User: The target is KCTD1_15 from Mytilus, and the binder is a nanobody.

Target: MESRKRRFVDTSDEEIEQKRLKMSAEKTIKQNIAAATIFREYLKVKKMDPGFEQYDTLKLDEVLGHFYMDVRKADGNSYKTNSLQCLRYLLNRYLKAPPYNKKIFIVNDESFRVSRENFKAAMAELKRMGLGDVQHYPSIDEADRRKNVYLNICITKYSIWTSK

Starting design: QVQLQESGGGLVQPGGSLRLSCAASGRISNPLSSSWFRQAPGKEREFVAVANVLFNKTFYADSVQGRFTVSRDDAKNTVYLQMNSLKPEDTAVYYCAITALTSSGRPYTYWGQGTQVTVSS

The two are predicted to dock like this:
Amino acid sequence: MESRKRRFVDTSDEEIEQKRLKMSAEKTIKQNIAAATIFREYLKVKKMDPGFEQYDTLKLDEVLGHFYMDVRKADGNSYKTNSLQCLRYLLNRYLKAPPYNKKIFIVNDESFRVSRENFKAAMAELKRMGLGDVQHYPSIDEADRRKNVYLNICITKYSIWTSK
Amino acid sequence: QVQLQESGGGLVQPGGSLRLSCAASGRISNPLSSSWFRQAPGKEREFVAVANVLFNKTFYADSVQGRFTVSRDDAKNTVYLQMNSLKPEDTAVYYCAITALTSSGRPYTYWGQGTQVTVSS
Repeated sequence: MESRKRRFVDTSDEEIEQKRLKMSAEKTIKQNIAAATIFREYLKVKKMDPGFEQYDTLKLDEVLGHFYMDVRKADGNSYKTNSLQCLRYLLNRYLKAPPYNKKIFIVNDESFRVSRENFKAAMAELKRMGLGDVQHYPSIDEADRRKNVYLNICITKYSIWTSK
Repeated sequence: QVQLQESGGGLVQPGGSLRLSCAASGRISNPLSSSWFRQAPGKEREFVAVANVLFNKTFYADSVQGRFTVSRDDAKNTVYLQMNSLKPEDTAVYYCAITALTSSGRPYTYWGQGTQVTVSS
């Protein structure tokens, strides 16, 4: 019985593609879960039900509006603008994904107007503090929202969990 | 093809206890989170609890906080829901879900078929 180890193996093109898909999928789902976990911790600190998936639209809009103003990184420092935007988009993706499968767009739906206005105010404050990124994410308009193009940029470029 | 099977449901008097189990028919590698939901007749499915393996955090709906406890056995890919001090309002079909990375590394959510819990005075 022999164990044979080679310094150089023959990885197929199919294996290479699977390894790339695995890495991307792992990062994606971990970021969705991280965003939801941050929001649940906020709700617990505010003495609110952490099951935000069952909030009606009005309650979710109100709470999200406060959340964007209140949230900080794990070290207590403010987020940069793009990282806060990514947190918002990842929450939306979390709600739309299994097991919850919500049919909402917290970023763009009219029923989320109040939280959207509070988000704009939070972004302006971050920019005044010098925390604006030099690159601006394009706005997701109604024509593009089904594609989630901005969310894919967030997954590949930014971390929301712990950032220094 | 892994399937989740809930067990431990049944009829119980108010103030009683039940322990639900959610066992996988096969191996689930790399579980990331485990959730419980419930659906009462004529109502939307609602969140009950979530246990995040990834961040080692557990959260409960306010309606069950302090009465229900989620636990996991990651080696067996089994999720538990201990339900104490049951109330008629807890009557529902209870569903478990496990979100995990498959052996190919892709995320997937496994659902159970549900188990009936009835709390009747």

How does the nanobody sit?

Advisor: It covers a helical stretch of the target and the nearby loops. Binder L32, L54, F55 and part of CDR3 lie along target E26 to T37. Binder N52 hydrogen-bonds to target T37, K57 forms a salt bridge with target E41, and F59 rests beside them. Framework F37 and W111 meet the target loop around P99.

Numbering is sequential along each chain, not an antibody scheme. The structures and binding effects, however believable, are computed rather than measured.

User: What do L54I in CDR2 and S103Y in CDR3 do?

Advisor: Together they are expected to reduce affinity. L54 lies against target K30 and I33, while S103 only grazes target K22. The new design cannot be placed reliably, so the effects of the branched isoleucine and bulky tyrosine are unclear. The start remains the parent sequence, on which substitutions are made.

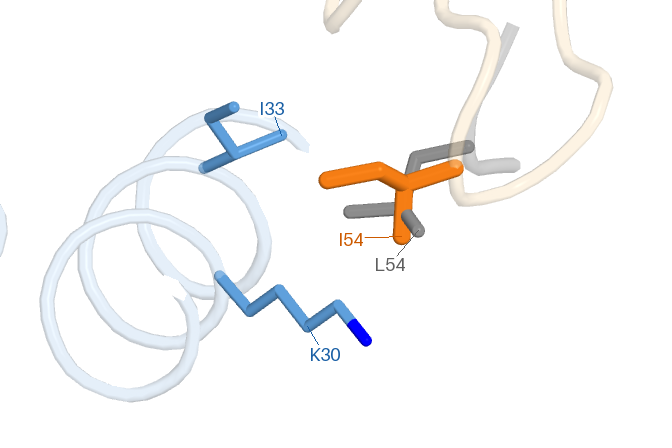
L54I beside target K30 and I33, with the old side chain gray, the new one orange and target residues blue. Throughout, dashed lines are the polar contacts of just the one model drawn; a bond that most other predictions lack is treated as absent in the text.

User: And S103Y alone?

Advisor: It ranks far lower and is dropped. No dependable pose shows why a ring near target K22 fares badly here, but the tyrosine could account for the previous loss without help from L54I.

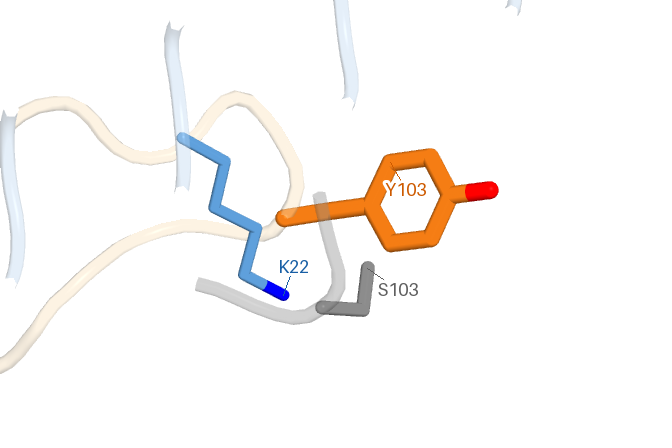
S103Y beside target K22.

User: What about S35W in CDR1?

Advisor: That brings a large predicted gain and becomes the parent sequence. Serine hardly reaches target Y100, whereas tryptophan packs against both P99 and Y100. Its broad indole probably fills space against those two rings. Binder P107 also picks up target P98, although L32 leaves target I29.

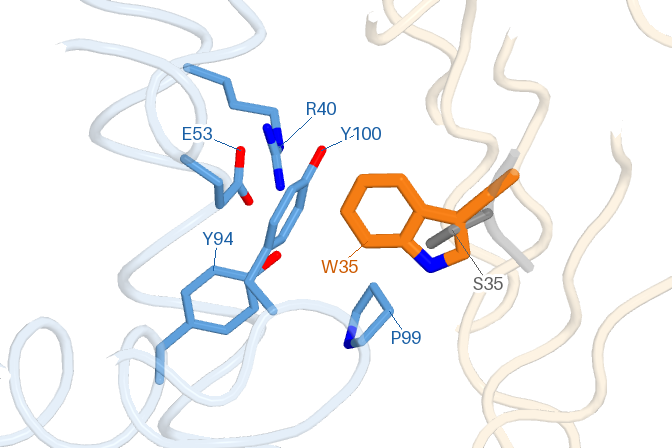
S35W with target R40, E53, Y94, P99 and Y100.

User: How do L32I in CDR1 and N52F in CDR2 fare?

Advisor: The design is a much poorer predicted binder and is set aside. In the parent sequence, L32 touches target I33 and N52 hydrogen-bonds to target T37. Phenylalanine cannot make that bond, but with no trustworthy pose, neither substitution can be singled out.

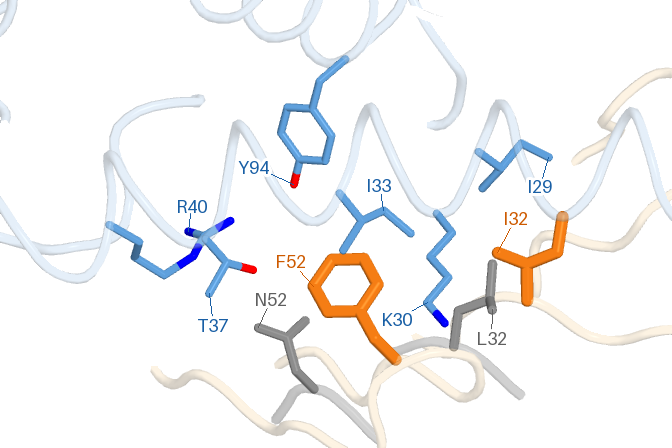
N52F and L32I with target I29, K30, I33, T37, R40 and Y94.

User: What does S103E do?

Advisor: Predicted affinity is about unchanged, so serine stays. Both residues hydrogen-bond to target K22 through their backbone, which needs no particular side chain. The added negative charge forms no salt bridge with the lysine.

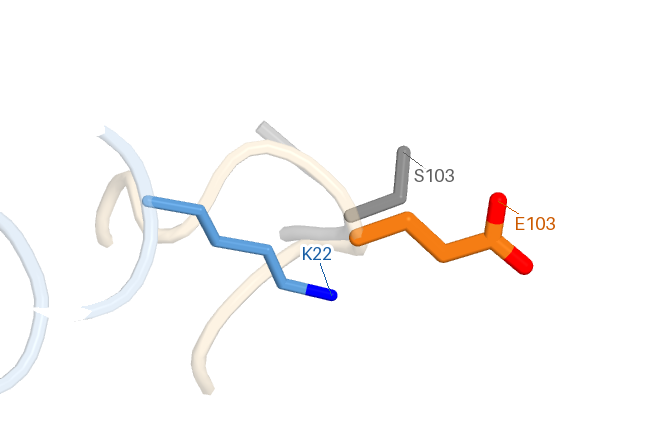
S103E beside target K22.

User: And L54G and F59W in CDR2, with S104Y in CDR3?

Advisor: They give a large predicted loss and are discarded. L54 contacts target K30, F59 spreads over target T37, R40, E41, K44 and P50, and S104 skims target K22. Glycine removes a side chain and the larger rings may crowd the surface, though the new pose is too uncertain to tell.

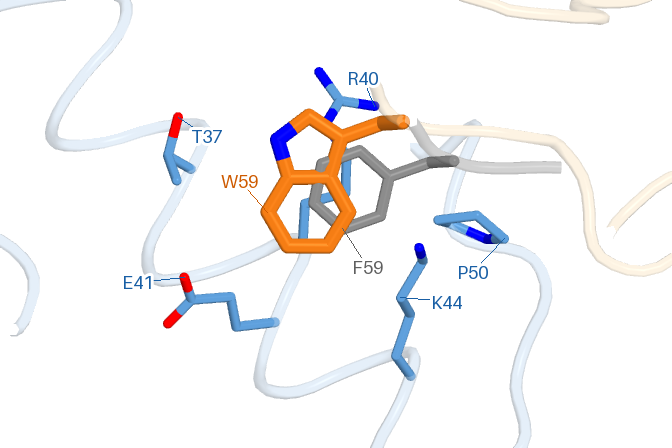
F59W with target T37, R40, E41, K44 and P50.

User: What about W35S with the CDR3 substitutions T99E and S104T?

Advisor: This ranks far lower, and the parent sequence stands. No reliable pose emerges, but removing the tryptophan from target P99 and Y100 undoes an earlier predicted gain. T99E also puts a charge near nonpolar target P98 and P99, which may add a cost. S104 has little contact to lose.

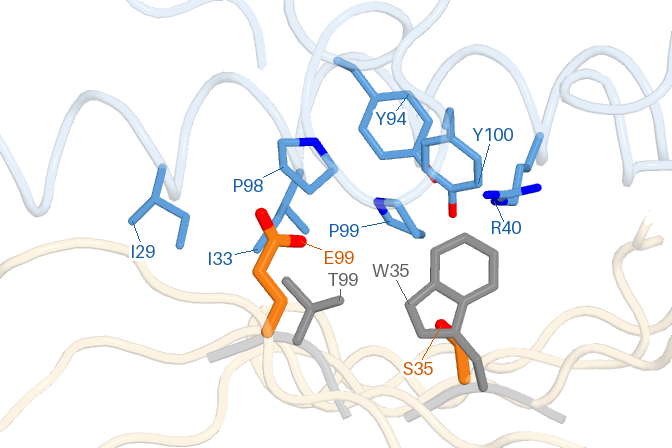
W35S and T99E with target I29, I33, R40, Y94, P98, P99 and Y100.

User: How about N52F with F55I, both in CDR2?

Advisor: The pair is expected to enhance affinity and is carried forward. Position 52 trades its hydrogen bond to target T37 for packing against I33 and Y94, suitable partners for an aromatic ring. Position 55 moves from target I33 and A34 to K30 and I33. Nearby contacts rearrange, with binder N30 reaching target K22 and V50 leaving target R40. Since F52 also appears in a much poorer design, its value may depend on its neighbors.

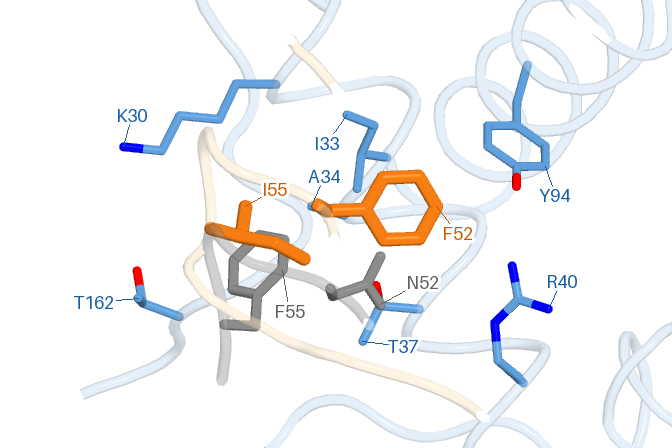
F55I and N52F with target K30, I33, A34, T37, R40, Y94 and T162.

User: What follows from W35T, L54T and S104R?

Advisor: A large predicted loss, so none is kept. T35 holds target P99 but loses Y100, and T54 holds target E26 but loses I29 and K30. R104, like serine, only brushes target L21. The pose shifts and F52 leaves target Y94. The threonines are plausibly too small to replace the lost nonpolar surface.

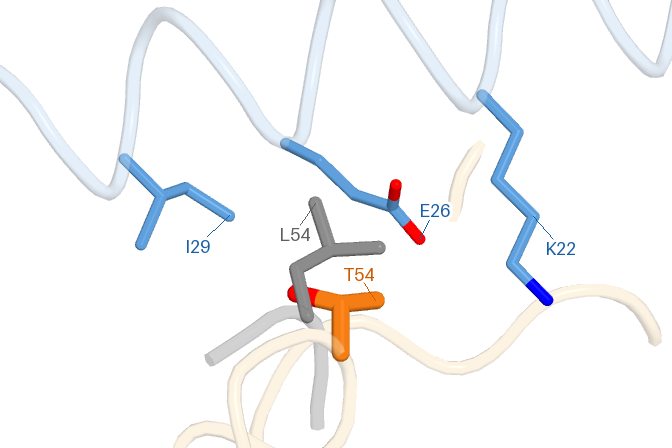
L54T with target K22, E26 and I29, the old binder laid onto the new pose.

User: And L32F with I55Y?

Advisor: These are expected to reduce affinity sharply and are dropped. F32 still meets target I29, but Y55 moves from target K30 and I33 to A34. Binder F52 loses target Y94, and L54 loses target E26 and I29, suggesting that the added bulk unsettles CDR2.

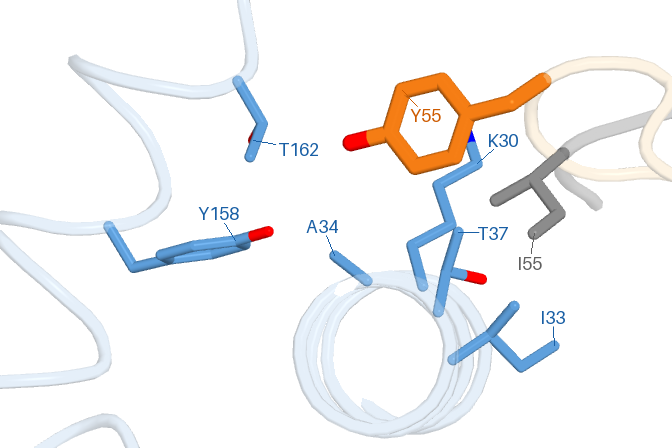
I55Y with target K30, I33, A34, T37, Y158 and T162.

User: What about L32I, with S103Y and T109A in CDR3?

Advisor: This design ranks higher and becomes the parent sequence. Y103 rests on target Q18, which serine scarcely reaches. I32 and A109 retain target I29 and P99 respectively, while binder T99 gains target P98 and I55 loses target K30. S103Y alone is a large predicted loss in the starting design, so its surroundings probably matter, but no single substitution can take the credit here.

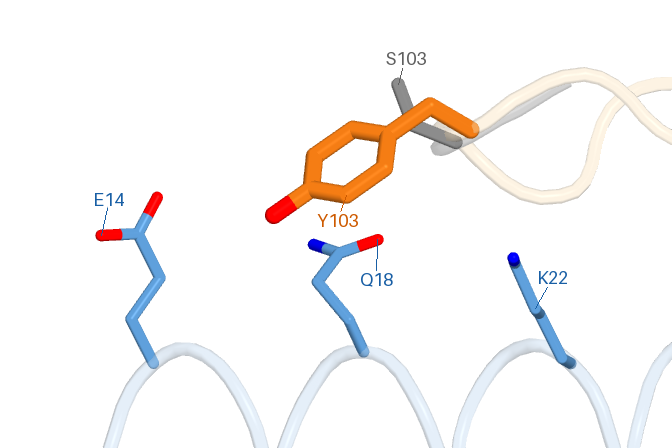
S103Y with target E14, Q18 and K22.

User: What does L101P in CDR3 do?

Advisor: It makes a poorer predicted binder, so leucine stays. L101 lies against target A25 and I29, whereas proline finds no lasting contact. Binder Y103 also loses target Q18, perhaps because proline's constrained backbone reshapes the loop.

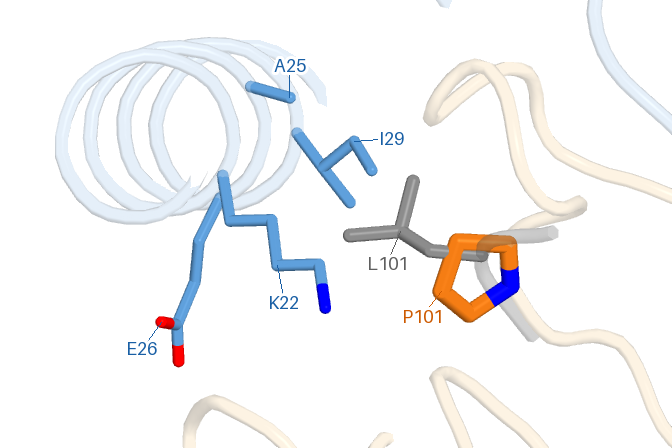
L101P with target K22, A25, E26 and I29.

User: How do F59S and T99L fare?

Advisor: They rank far lower and are not kept. S59 retains target R40 but loses T37. Binder L99 retains target P98, but both it and A109 lose target P99. Packing thins at both the helix and the loop, and either could explain the drop.

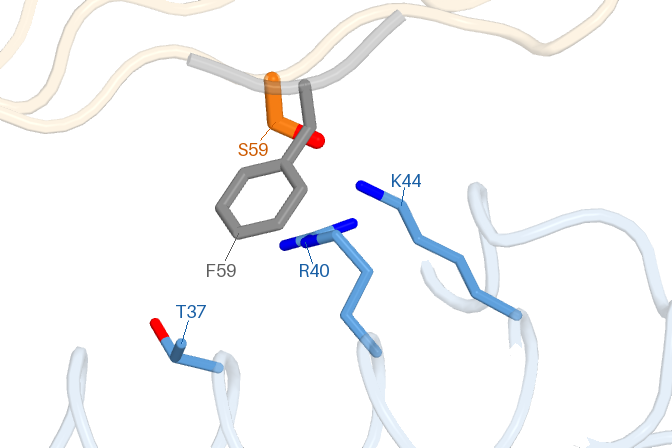
F59S with target T37, R40 and K44.

User: And F52L with A109P?

Advisor: The predicted loss is large, leaving the parent sequence in place. L52 touches target I33 but misses Y94. P109 meets target P98 as well as P99, while binder T99 loses P98 and F47 loses its backbone hydrogen bond to target Q54. The missing aromatic ring, a stiffer CDR3 or both may be responsible.

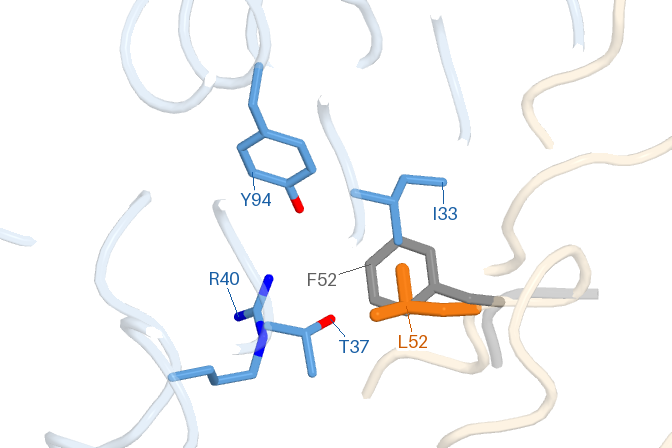
F52L with target I33, T37, R40 and Y94.

User: What about S104E?

Advisor: It ranks about level and is not adopted. Serine skims target Q18 and L21, and glutamate skims only L21, so the position seems too peripheral for the charge to matter.

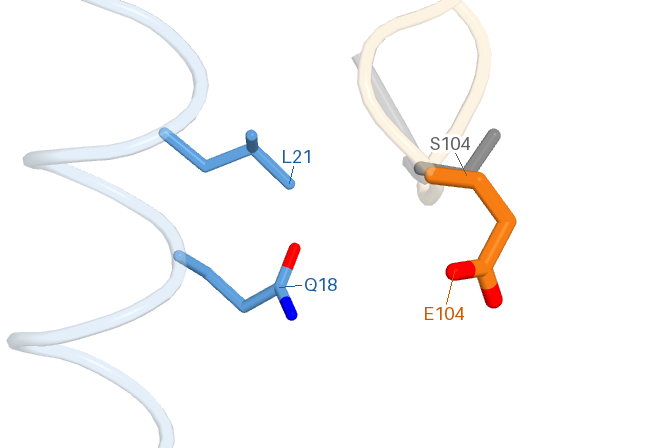
S104E with target Q18 and L21.

User: Which design is best overall?

Advisor: The one carrying L32I, S35W, N52F, F55I, S103Y and T109A, a far better predicted binder than the start, with a confidently modelled interface.

Final design: QVQLQESGGGLVQPGGSLRLSCAASGRISNPISSWWFRQAPGKEREFVAVAFVLINKTFYADSVQGRFTVSRDDAKNTVYLQMNSLKPEDTAVYYCAITALTYSGRPYAYWGQGTQVTVSS

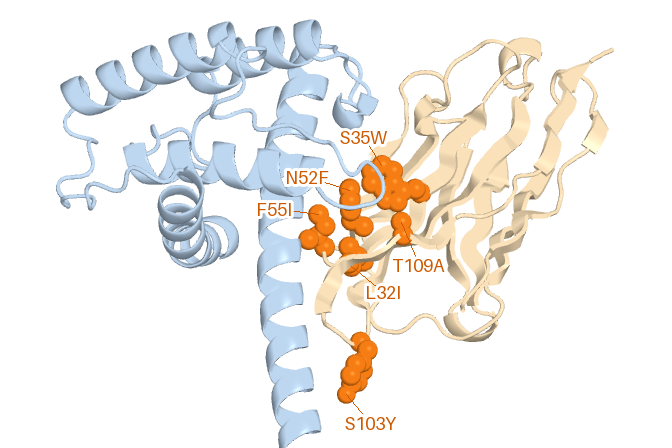
The final complex, target pale blue and binder pale orange, with side chains that differ from the start as orange spheres.

User: What does this target want from a binder?

Advisor: The predictions favor nonpolar packing on two surfaces. At the target's P98 to Y100 loop, a large aromatic at binder position 35 has the clearest support, surrounded by F37, T99, P107, A109 and W111.

On the target's helices, they favor aromatic F52 against I33 and Y94, and F59 against T37 and R40. The binder's aliphatic I32, L54, I55 and L101 cover target A25 to I33, while K57 pairs with target E41. Y103 appears to suit only some backgrounds.

They disfavor proline at 101 and designs that shrink 35, 52, 54 or 59 or put aromatics at both 32 and 55, though most of that evidence comes from combined substitutions. Glutamate at 103 or 104 offers no predicted gain.